The target is a bacterial transcriptional repressor.

Target sequence: MKRGNSSHDAETAELLRRVGLRLTGSRRYVLEALLQSGHPLSHQELLGRRDSLRFDRVTIYRALLALKRKGLVHDVKGTDGIRRFGAHPTDLPHCPGNHAHFLCRRCGRMFCLTESPLPWVEVPAGTTVEGKQMVVYGLCPQCARREND

Starting antibody Fv, numbered sequentially along each chain: VH: EVQLQESGPSLVKPSQTLSLTCSVTGDSMLLHYQSWIRKFPGNKLEYMGYIFGYVQTYYHPSLKSRISITRDTSKNQHYLQLSSVTTEDTATYYCANNGLEYWGEGTLVTVSA VL: DIVLTQSPATLSVTPGDSVSLSCRASQSIEKYLHWYQQKSHESPRLLIKYASERLSGIPSRFSGSGSGTDFTLSINSVETEDFGMYFCQQAYTLPLTFGGGTKLEIK

In silico complex, binder last:
Amino acid sequence: MKRGNSSHDAETAELLRRVGLRLTGSRRYVLEALLQSGHPLSHQELLGRRDSLRFDRVTIYRALLALKRKGLVHDVKGTDGIRRFGAHPTDLPHCPGNHAHFLCRRCGRMFCLTESPLPWVEVPAGTTVEGKQMVVYGLCPQCARREND
Amino acid sequence: EVQLQESGPSLVKPSQTLSLTCSVTGDSMLLHYQSWIRKFPGNKLEYMGYIFGYVQTYYHPSLKSRISITRDTSKNQHYLQLSSVTTEDTATYYCANNGLEYWGEGTLVTVSA
Amino acid sequence: DIVLTQSPATLSVTPGDSVSLSCRASQSIEKYLHWYQQKSHESPRLLIKYASERLSGIPSRFSGSGSGTDFTLSINSVETEDFGMYFCQQAYTLPLTFGGGTKLEIK
């Protein structure tokens, strides 16, 4: 694990406080890890990152659910059935950053397709929209090349 | 209330690097896209790019060889660097966040020999 | 890049007049169009998001309409504080792009 930056710790602590979540090491760790990666991570990938503060599987999963309940984290379910979690932007839903994701079916990595906007969807009157997701799947360039070899 | 303030030099010579700072007060900005926009003489607005979190960036394709957007996590600041400037980079530079709802006051940067 | 063309470039009116400002996109942007106001010596102010959704605190005399390629900002009974520049901005795809603006000025 990279050493925790005290400035990062203060920023994440303040964010947790503002949404009414008790500050715990596991919640701070999960939010920090998602911000550092810059792309969605699975529960298993979070468990596999180096960290001097070690948390078990249940503790990490509970932290993810707490953060998701408060809107700080969203999940993207891949076509492989595995949920991946990313920091949830609070900006306007489509711009900039509510975008499609690519899932490689071979290596399992998920990438953000930042220039692929999610289409507008008309919803019934009185509906509250909390999110939209689109996953494109196939082989990334590296895995596609290996299959041709 | 969120407030943004740009700071940096108002005059830069051609071929130098333009460096600007956006200071943000009043809220945590970790889950907001931190954007830079510039307004040229003649009222043309250009979206330059963003940073989200610590490492996730987007840069306008016409600028991607010269632009860097970064943040200092200890200071609630983010930075624009634009290298190899020419007189065509003369503009008022803004930082903005929350889907371009909150804007700084803007700072005029003149690139002149 | 998606080009937004605003018309007219300048609109001269007397306070109390009702006006419409046009924004046309070079391809369909569905409803991903925002409107901004920029007064002299100020930064842009977001008025309307998603073609028609007025932000909290924006006077009801401002309204937006349209979808696809053709969009309109309407100001019903212009007030003296409304004079300035108006920009449309598409939020359909990166890079985000802005129209060239319409200057609303006193006759």

Every structure and binding outcome described here came from prediction, and none was measured.

## Mutant 1: heavy-chain position 31

The first mutation was L to I at heavy-chain position 31, in CDR-H1. The leucine lay against target L15, L72 and T90 and hydrogen-bonded to T90 through its backbone. Put simply, the mutation was predicted to make the antibody stick far less tightly. The mutant could not be placed reliably on the target. Isoleucine is just as hydrophobic but branches nearer the backbone, so shape probably mattered here.

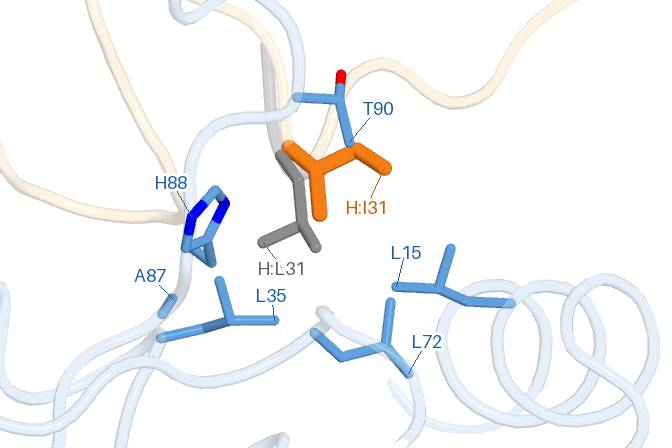
L to I at heavy-chain position 31 near target L15, L72 and T90, with the old side chain gray, the new one orange and target residues blue. Dashes in these pictures mark polar contacts in a single prediction; some don't hold up in repeat predictions, and the text doesn't count them.

## Mutant 2: light-chain position 92

Y to N at light-chain position 92 replaced a CDR-L3 tyrosine that rested on target P117. Tighter binding was computed, and this mutant became the working design. The asparagine only grazed target C95 and P117. Heavy-chain D27 gained packing against target R18, while light-chain K31 lost its salt bridge to target E122 and light-chain Y32 lost contact with target L118 and P119. These contacts did not readily explain the gain.

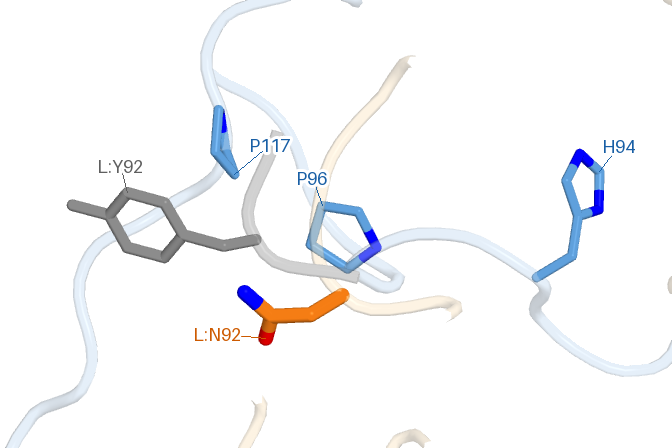
Y to N at light-chain position 92, with target H94, P96 and P117.

## Mutant 3: heavy-chain position 31

L to F at heavy-chain position 31 put a ring in place of the leucine nestled against target L15, L72 and T90. With phenylalanine, the antibody ended up binding much worse in the prediction. No dependable bound arrangement emerged. The rigid ring was probably a poor fit for the space the leucine filled.

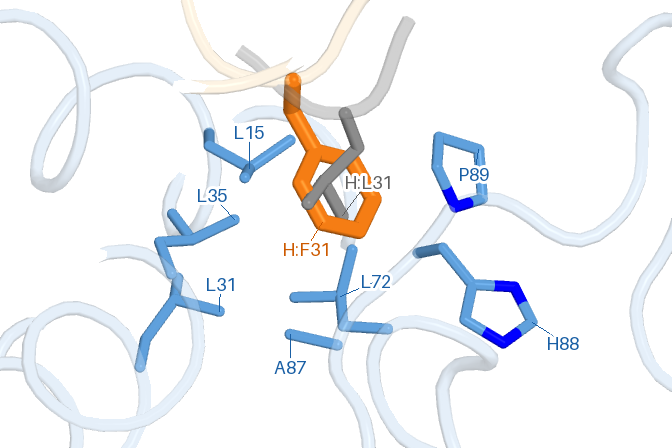
L to F at heavy-chain position 31, with target L15, L31, L35 and L72.

## Mutant 4: heavy-chain position 33

Y to F at heavy-chain position 33 removed a hydroxyl from CDR-H1. The tyrosine touched target P89 and D91 and made a backbone hydrogen bond with D91. Judged against the working design, the mutant's predicted hold was looser. Phenylalanine kept the P89 contact and the hydrogen bond but no longer packed against D91, suggesting that the shorter side chain covered too little of this target loop.

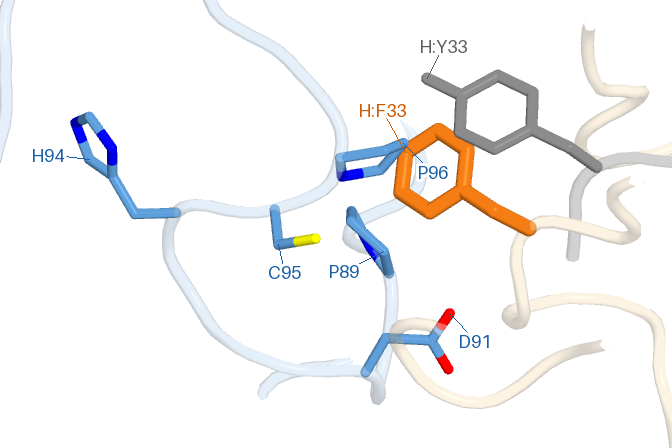
Y to F at heavy-chain position 33, with target P89, D91 and C95.

## Mutant 5: heavy-chain position 31

L to G at heavy-chain position 31 deleted the side chain that met target L15, L72 and T90. Following this mutation, the antibody was expected to bind far more weakly. Its position on the target became uncertain. Glycine would leave the hydrophobic patch uncovered and could loosen the backbone that bonded to T90.

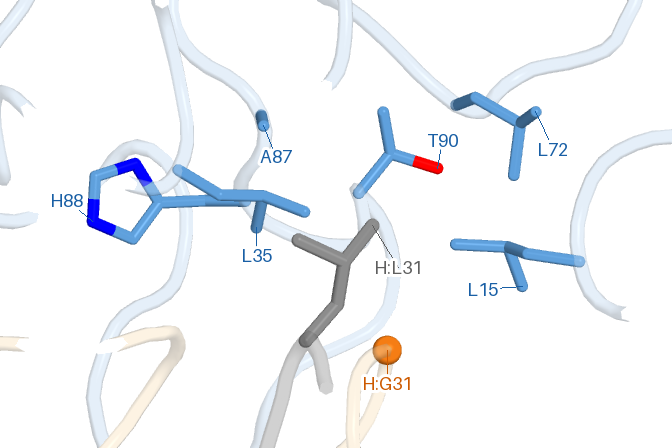
L to G at heavy-chain position 31, with target L15, L72 and T90.

## Mutant 6: heavy-chain position 99

G to D at heavy-chain position 99 added an acid to CDR-H3, where the glycine backbone hydrogen-bonded to target D91. In short, the model had the antibody sticking much less tightly. The antibody shifted, and the aspartate merely brushed target C95 and P96. Despite some new contacts elsewhere, the D91 bond was gone, as was the backbone bond between heavy-chain L31 and target T90. Crowding, perhaps worsened by repulsion from D91, was the likely cause.

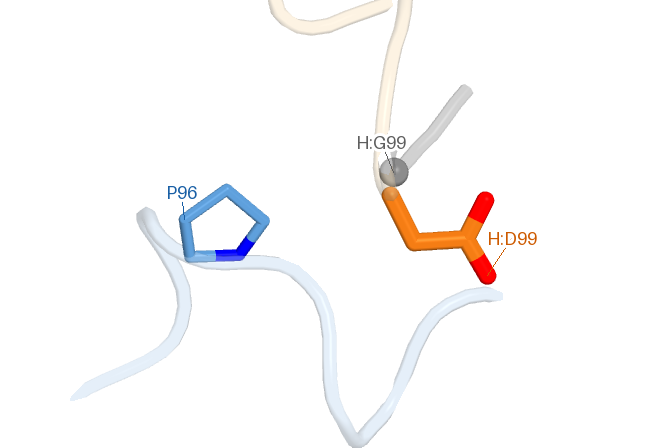
G to D at heavy-chain position 99 near target P96, with the old binder superimposed on the new pose.

## Mutant 7: heavy-chain positions 31 and 58

This mutant combined L to R at heavy-chain position 31 with Y to H at heavy-chain position 58. The leucine contacted target L15, L72 and T90, and the CDR-H2 tyrosine leaned on target E115. Much weaker binding was computed for the pair. The arginine kept L15 and the T90 backbone bond, but left L72 and brought its positive charge close to target R18. The histidine scarcely reached target T114 and E115. Either mutation could have contributed, though every replacement tried for this leucine had fared badly.

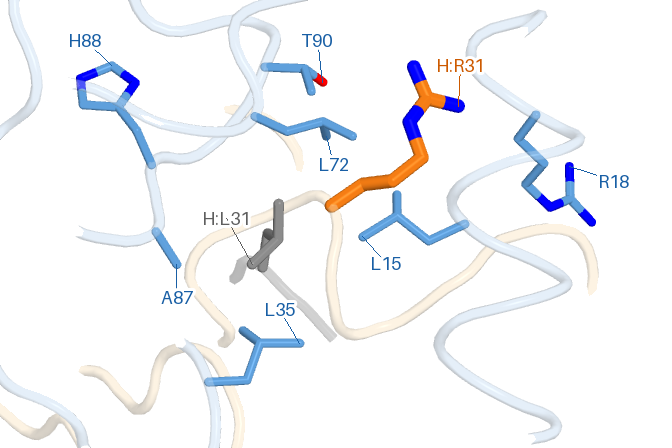
L to R at heavy-chain position 31, with target L15, R18, L72 and T90.

## Mutant 8: heavy-chain position 52

F to Y at heavy-chain position 52 added a hydroxyl to a CDR-H2 ring that sat on target A87 and P89. As for binding, the antibody was predicted to end up far worse off. The modelled complex was too uncertain to read contacts from. This nonpolar spot may have offered the hydroxyl neither room nor a partner.

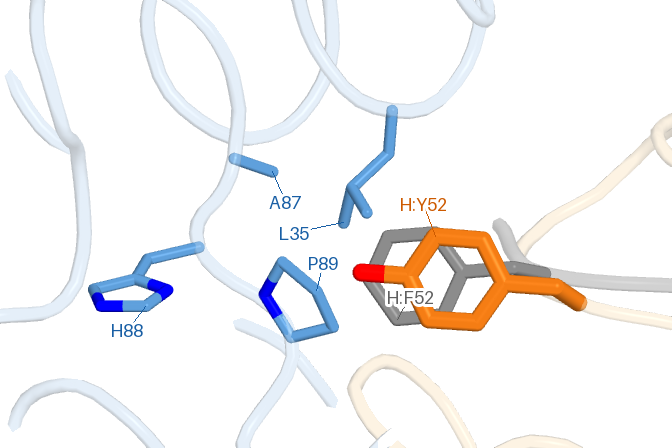
F to Y at heavy-chain position 52, with target L35, A87, H88 and P89.

## Mutant 9: heavy-chain position 33

Y to W at heavy-chain position 33 enlarged the ring that touched target P89 and D91, at a residue whose backbone also bonded to D91. Compared with the working design, the modelled hold was about as firm, and the tyrosine stayed. Tryptophan lost its D91 contacts but spread across target P89, L92, C95, P96 and G97. That wider coverage, which phenylalanine had lacked, plausibly offset the loss.

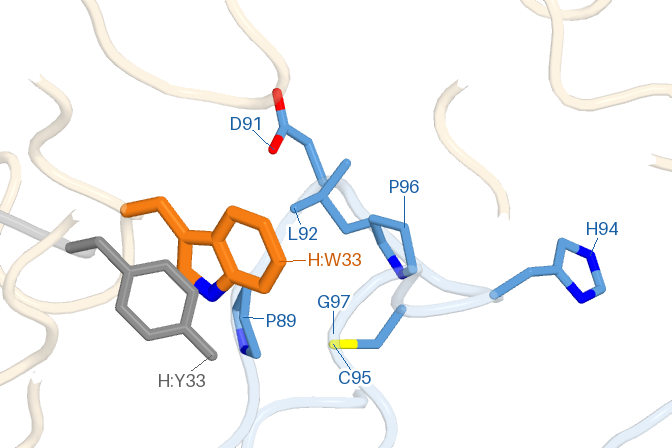
Y to W at heavy-chain position 33, with target P89, D91, L92, C95, P96 and G97.

## Mutant 10: heavy-chain position 30 and light-chain position 96

L to F at heavy-chain position 30 came with L to K at light-chain position 96. The heavy-chain leucine lay against target E11, L15 and L35, and the light-chain leucine against target H94. After these mutations, the antibody was expected to bind far more weakly. No trustworthy complex was found. The ring may have crowded the target helices, or the lysine may have buried a charge, and the two effects could not be separated.

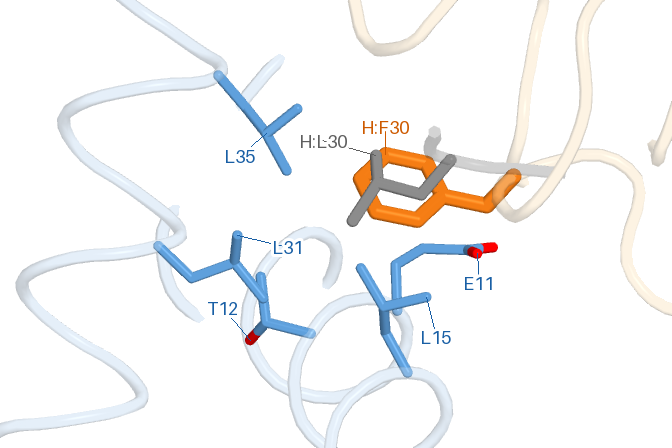
L to F at heavy-chain position 30, with target E11, L15 and L35.

## Mutant 11: heavy-chain position 53

G to Y at heavy-chain position 53 placed a large ring in CDR-H2, where the glycine only skimmed target L35. Simply put, the antibody was predicted to stick far less tightly. It had no well-defined place on the target. The glycine's light contact need not have meant spare room, since glycine allows both close approach and unusual backbone turns.

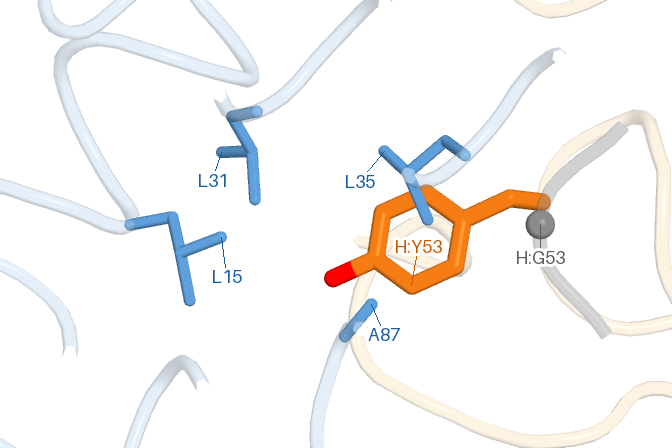
G to Y at heavy-chain position 53 near target L15, L31, L35 and A87, with the mutant superimposed on the earlier design's pose.

## Mutant 12: heavy-chain positions 28 and 53

S to D at heavy-chain position 28 was paired with G to D at heavy-chain position 53. The serine lightly touched target E11, L15 and R18, and the glycine skimmed target L35. The computed result was much weaker binding, with no reliable docking arrangement. An acid near E11 could have been repelled, and losing the glycine may again have been costly, but neither aspartate was tested alone.

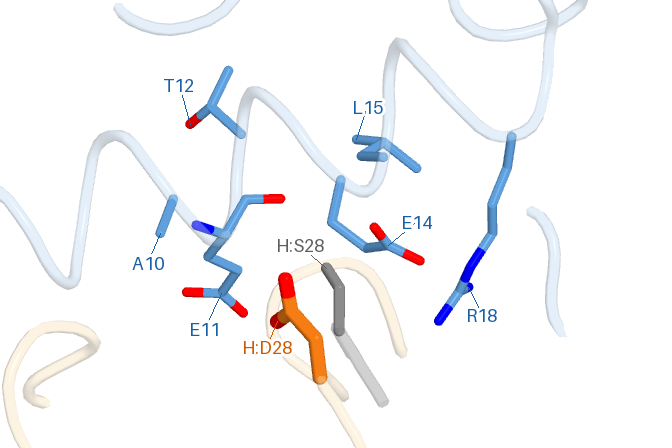
S to D at heavy-chain position 28 near target E11, E14, L15 and R18, with the mutant superimposed on the earlier design's pose.

## Mutant 13: heavy-chain position 99

G to Y at heavy-chain position 99 gave a ring to the residue whose backbone bonded to target D91. With tyrosine, the antibody ended up binding worse in the model. The ring met target L92 and H94, but both this position and heavy-chain Y33 lost their backbone bonds to D91. Together with the aspartate mutant, this suggested that a side chain here disturbed the close fit around D91.

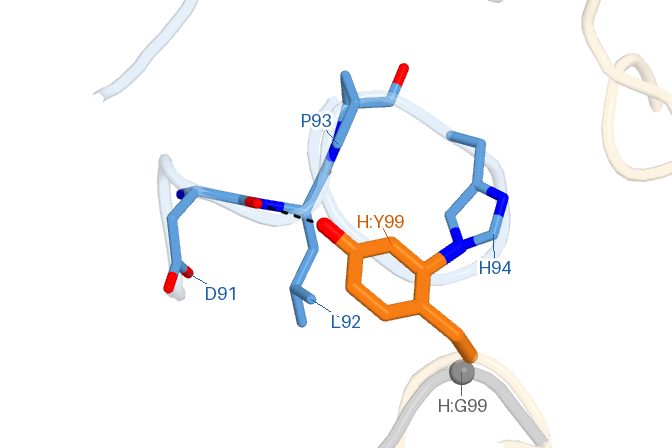
G to Y at heavy-chain position 99 near target D91, L92 and H94, with the old binder superimposed on the new pose.

## Mutant 14: heavy-chain position 52

F to E at heavy-chain position 52 exchanged the ring on target A87 and P89 for a charged side chain. Set against the working design, the mutant's predicted hold was far looser. How it would sit on the target was unclear. Like the tyrosine result, this pointed to a site that disfavored polar groups.

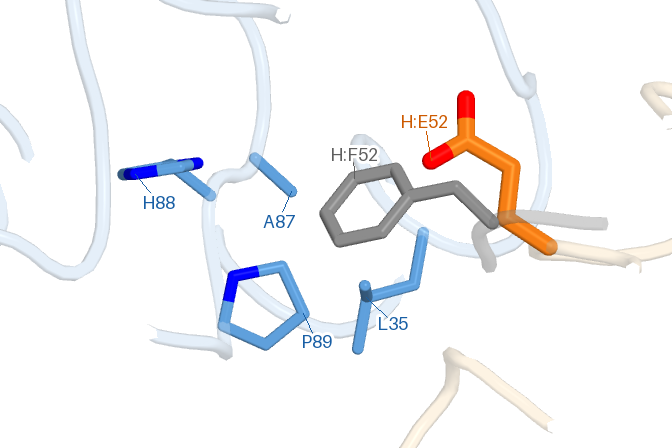
F to E at heavy-chain position 52, with target L35, A87, H88 and P89.

## Mutant 15: heavy-chain position 54

Y to G at heavy-chain position 54 removed a CDR-H2 tyrosine that hydrogen-bonded to target H8 and E32 and lay against both, along with L35 and Q36. Following the mutation, predicted binding was far weaker, and no convincing complex formed. Glycine could supply neither the ring's packing nor the hydroxyl's bonding, which probably cost the antibody an anchor.

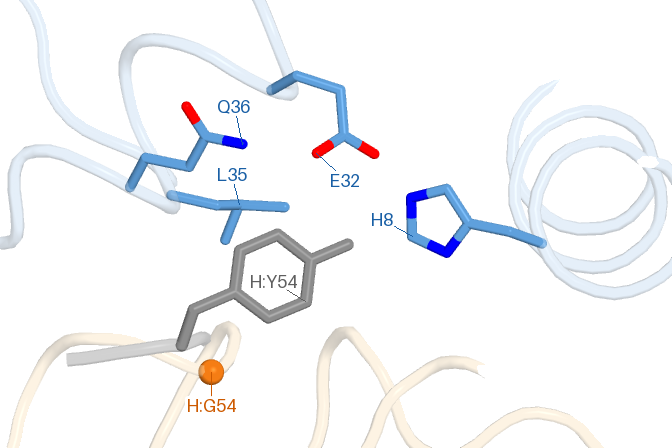
Y to G at heavy-chain position 54 near target H8, E32, L35 and Q36, with the mutant superimposed on the earlier design's pose.

## Mutant 16: light-chain position 94

L to F at light-chain position 94 enlarged a CDR-L3 residue that touched target C95. In plain terms, the antibody was predicted to stick more tightly, and this mutant became the working design. The phenylalanine rested on target L92. Heavy-chain Y33 also reached L92 as light-chain Y50 left it, and heavy-chain F52 gained target H88. The larger hydrophobic side chain probably filled the space beside this target loop better.

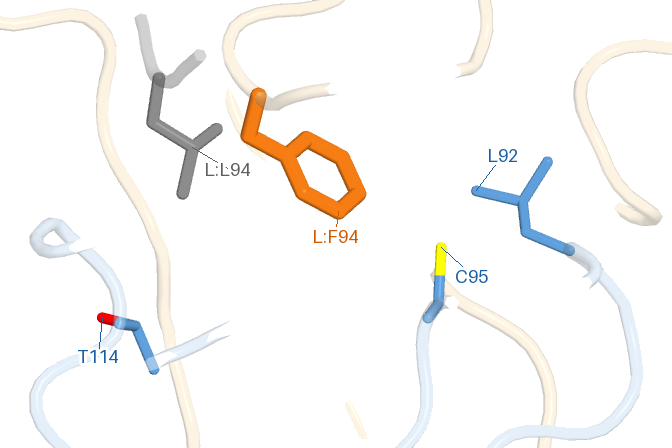
L to F at light-chain position 94, with target L92, C95 and T114.

## Mutant 17: heavy-chain position 32 and light-chain position 91

H to T at heavy-chain position 32 was combined with A to S at light-chain position 91. The histidine lay against target D91, and the alanine just reached target L92. Tighter binding was computed, and both mutations entered the working design. The threonine kept the D91 contact, and the serine made a backbone hydrogen bond with target H94. Heavy-chain Q56 also bonded to the backbone of target G38, and light-chain S28 met target W120. Small polar residues may have suited this loop, but neither mutation could be credited alone.

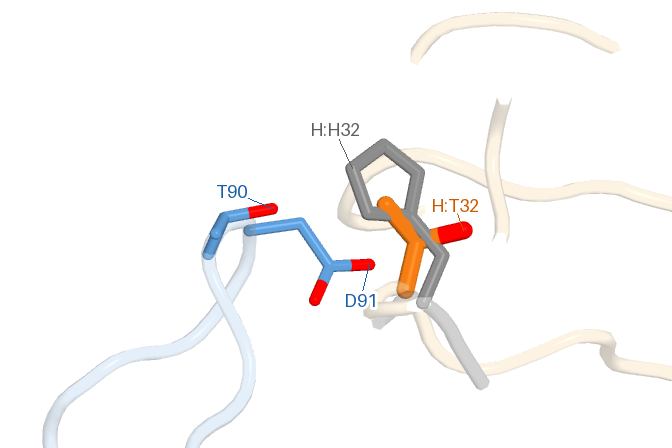
H to T at heavy-chain position 32, with target T90 and D91.

## The design and its interface

Mutant 17 was the best design, with a confidently modelled interface and far better predicted binding than the starting antibody. It carried H to T at heavy-chain position 32 and, in the light chain, A to S at position 91, Y to N at position 92 and L to F at position 94.

Final sequences: VH: EVQLQESGPSLVKPSQTLSLTCSVTGDSMLLTYQSWIRKFPGNKLEYMGYIFGYVQTYYHPSLKSRISITRDTSKNQHYLQLSSVTTEDTATYYCANNGLEYWGEGTLVTVSA VL: DIVLTQSPATLSVTPGDSVSLSCRASQSIEKYLHWYQQKSHESPRLLIKYASERLSGIPSRFSGSGSGTDFTLSINSVETEDFGMYFCQQSNTFPLTFGGGTKLEIK

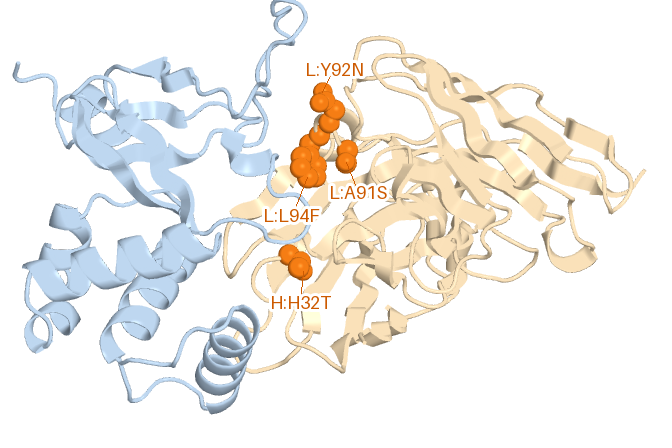
The whole final complex, with the target pale blue, the antibody pale orange and the side chains that differ from the start as orange spheres.

The predictions favored a closely fitted heavy-chain core. Position 31 needed leucine against target L15 and L72, with its backbone bonded to T90. Position 52 needed a nonpolar phenylalanine on target A87 and P89, and position 54 favored a tyrosine that could both pack and hydrogen-bond at target H8 and E32. Position 33 accepted tyrosine or tryptophan, and positions 53 and 99 did best as glycine, the latter preserving backbone bonding to target D91. Heavy-chain L30 also covered the target helices, though it was never changed alone.

The predicted gains came around this core, mostly in CDR-L3: asparagine at light-chain position 92, a hydrophobic ring at light-chain position 94 near target L92 and C95, and, as a pair, serine at light-chain position 91 with threonine at heavy-chain position 32. The predictions argued against reshaping heavy-chain L31, adding side chains at the two glycines, stripping the ring from heavy-chain position 54, and putting polar or charged groups on the target's nonpolar patches or near like charges such as R18 and D91.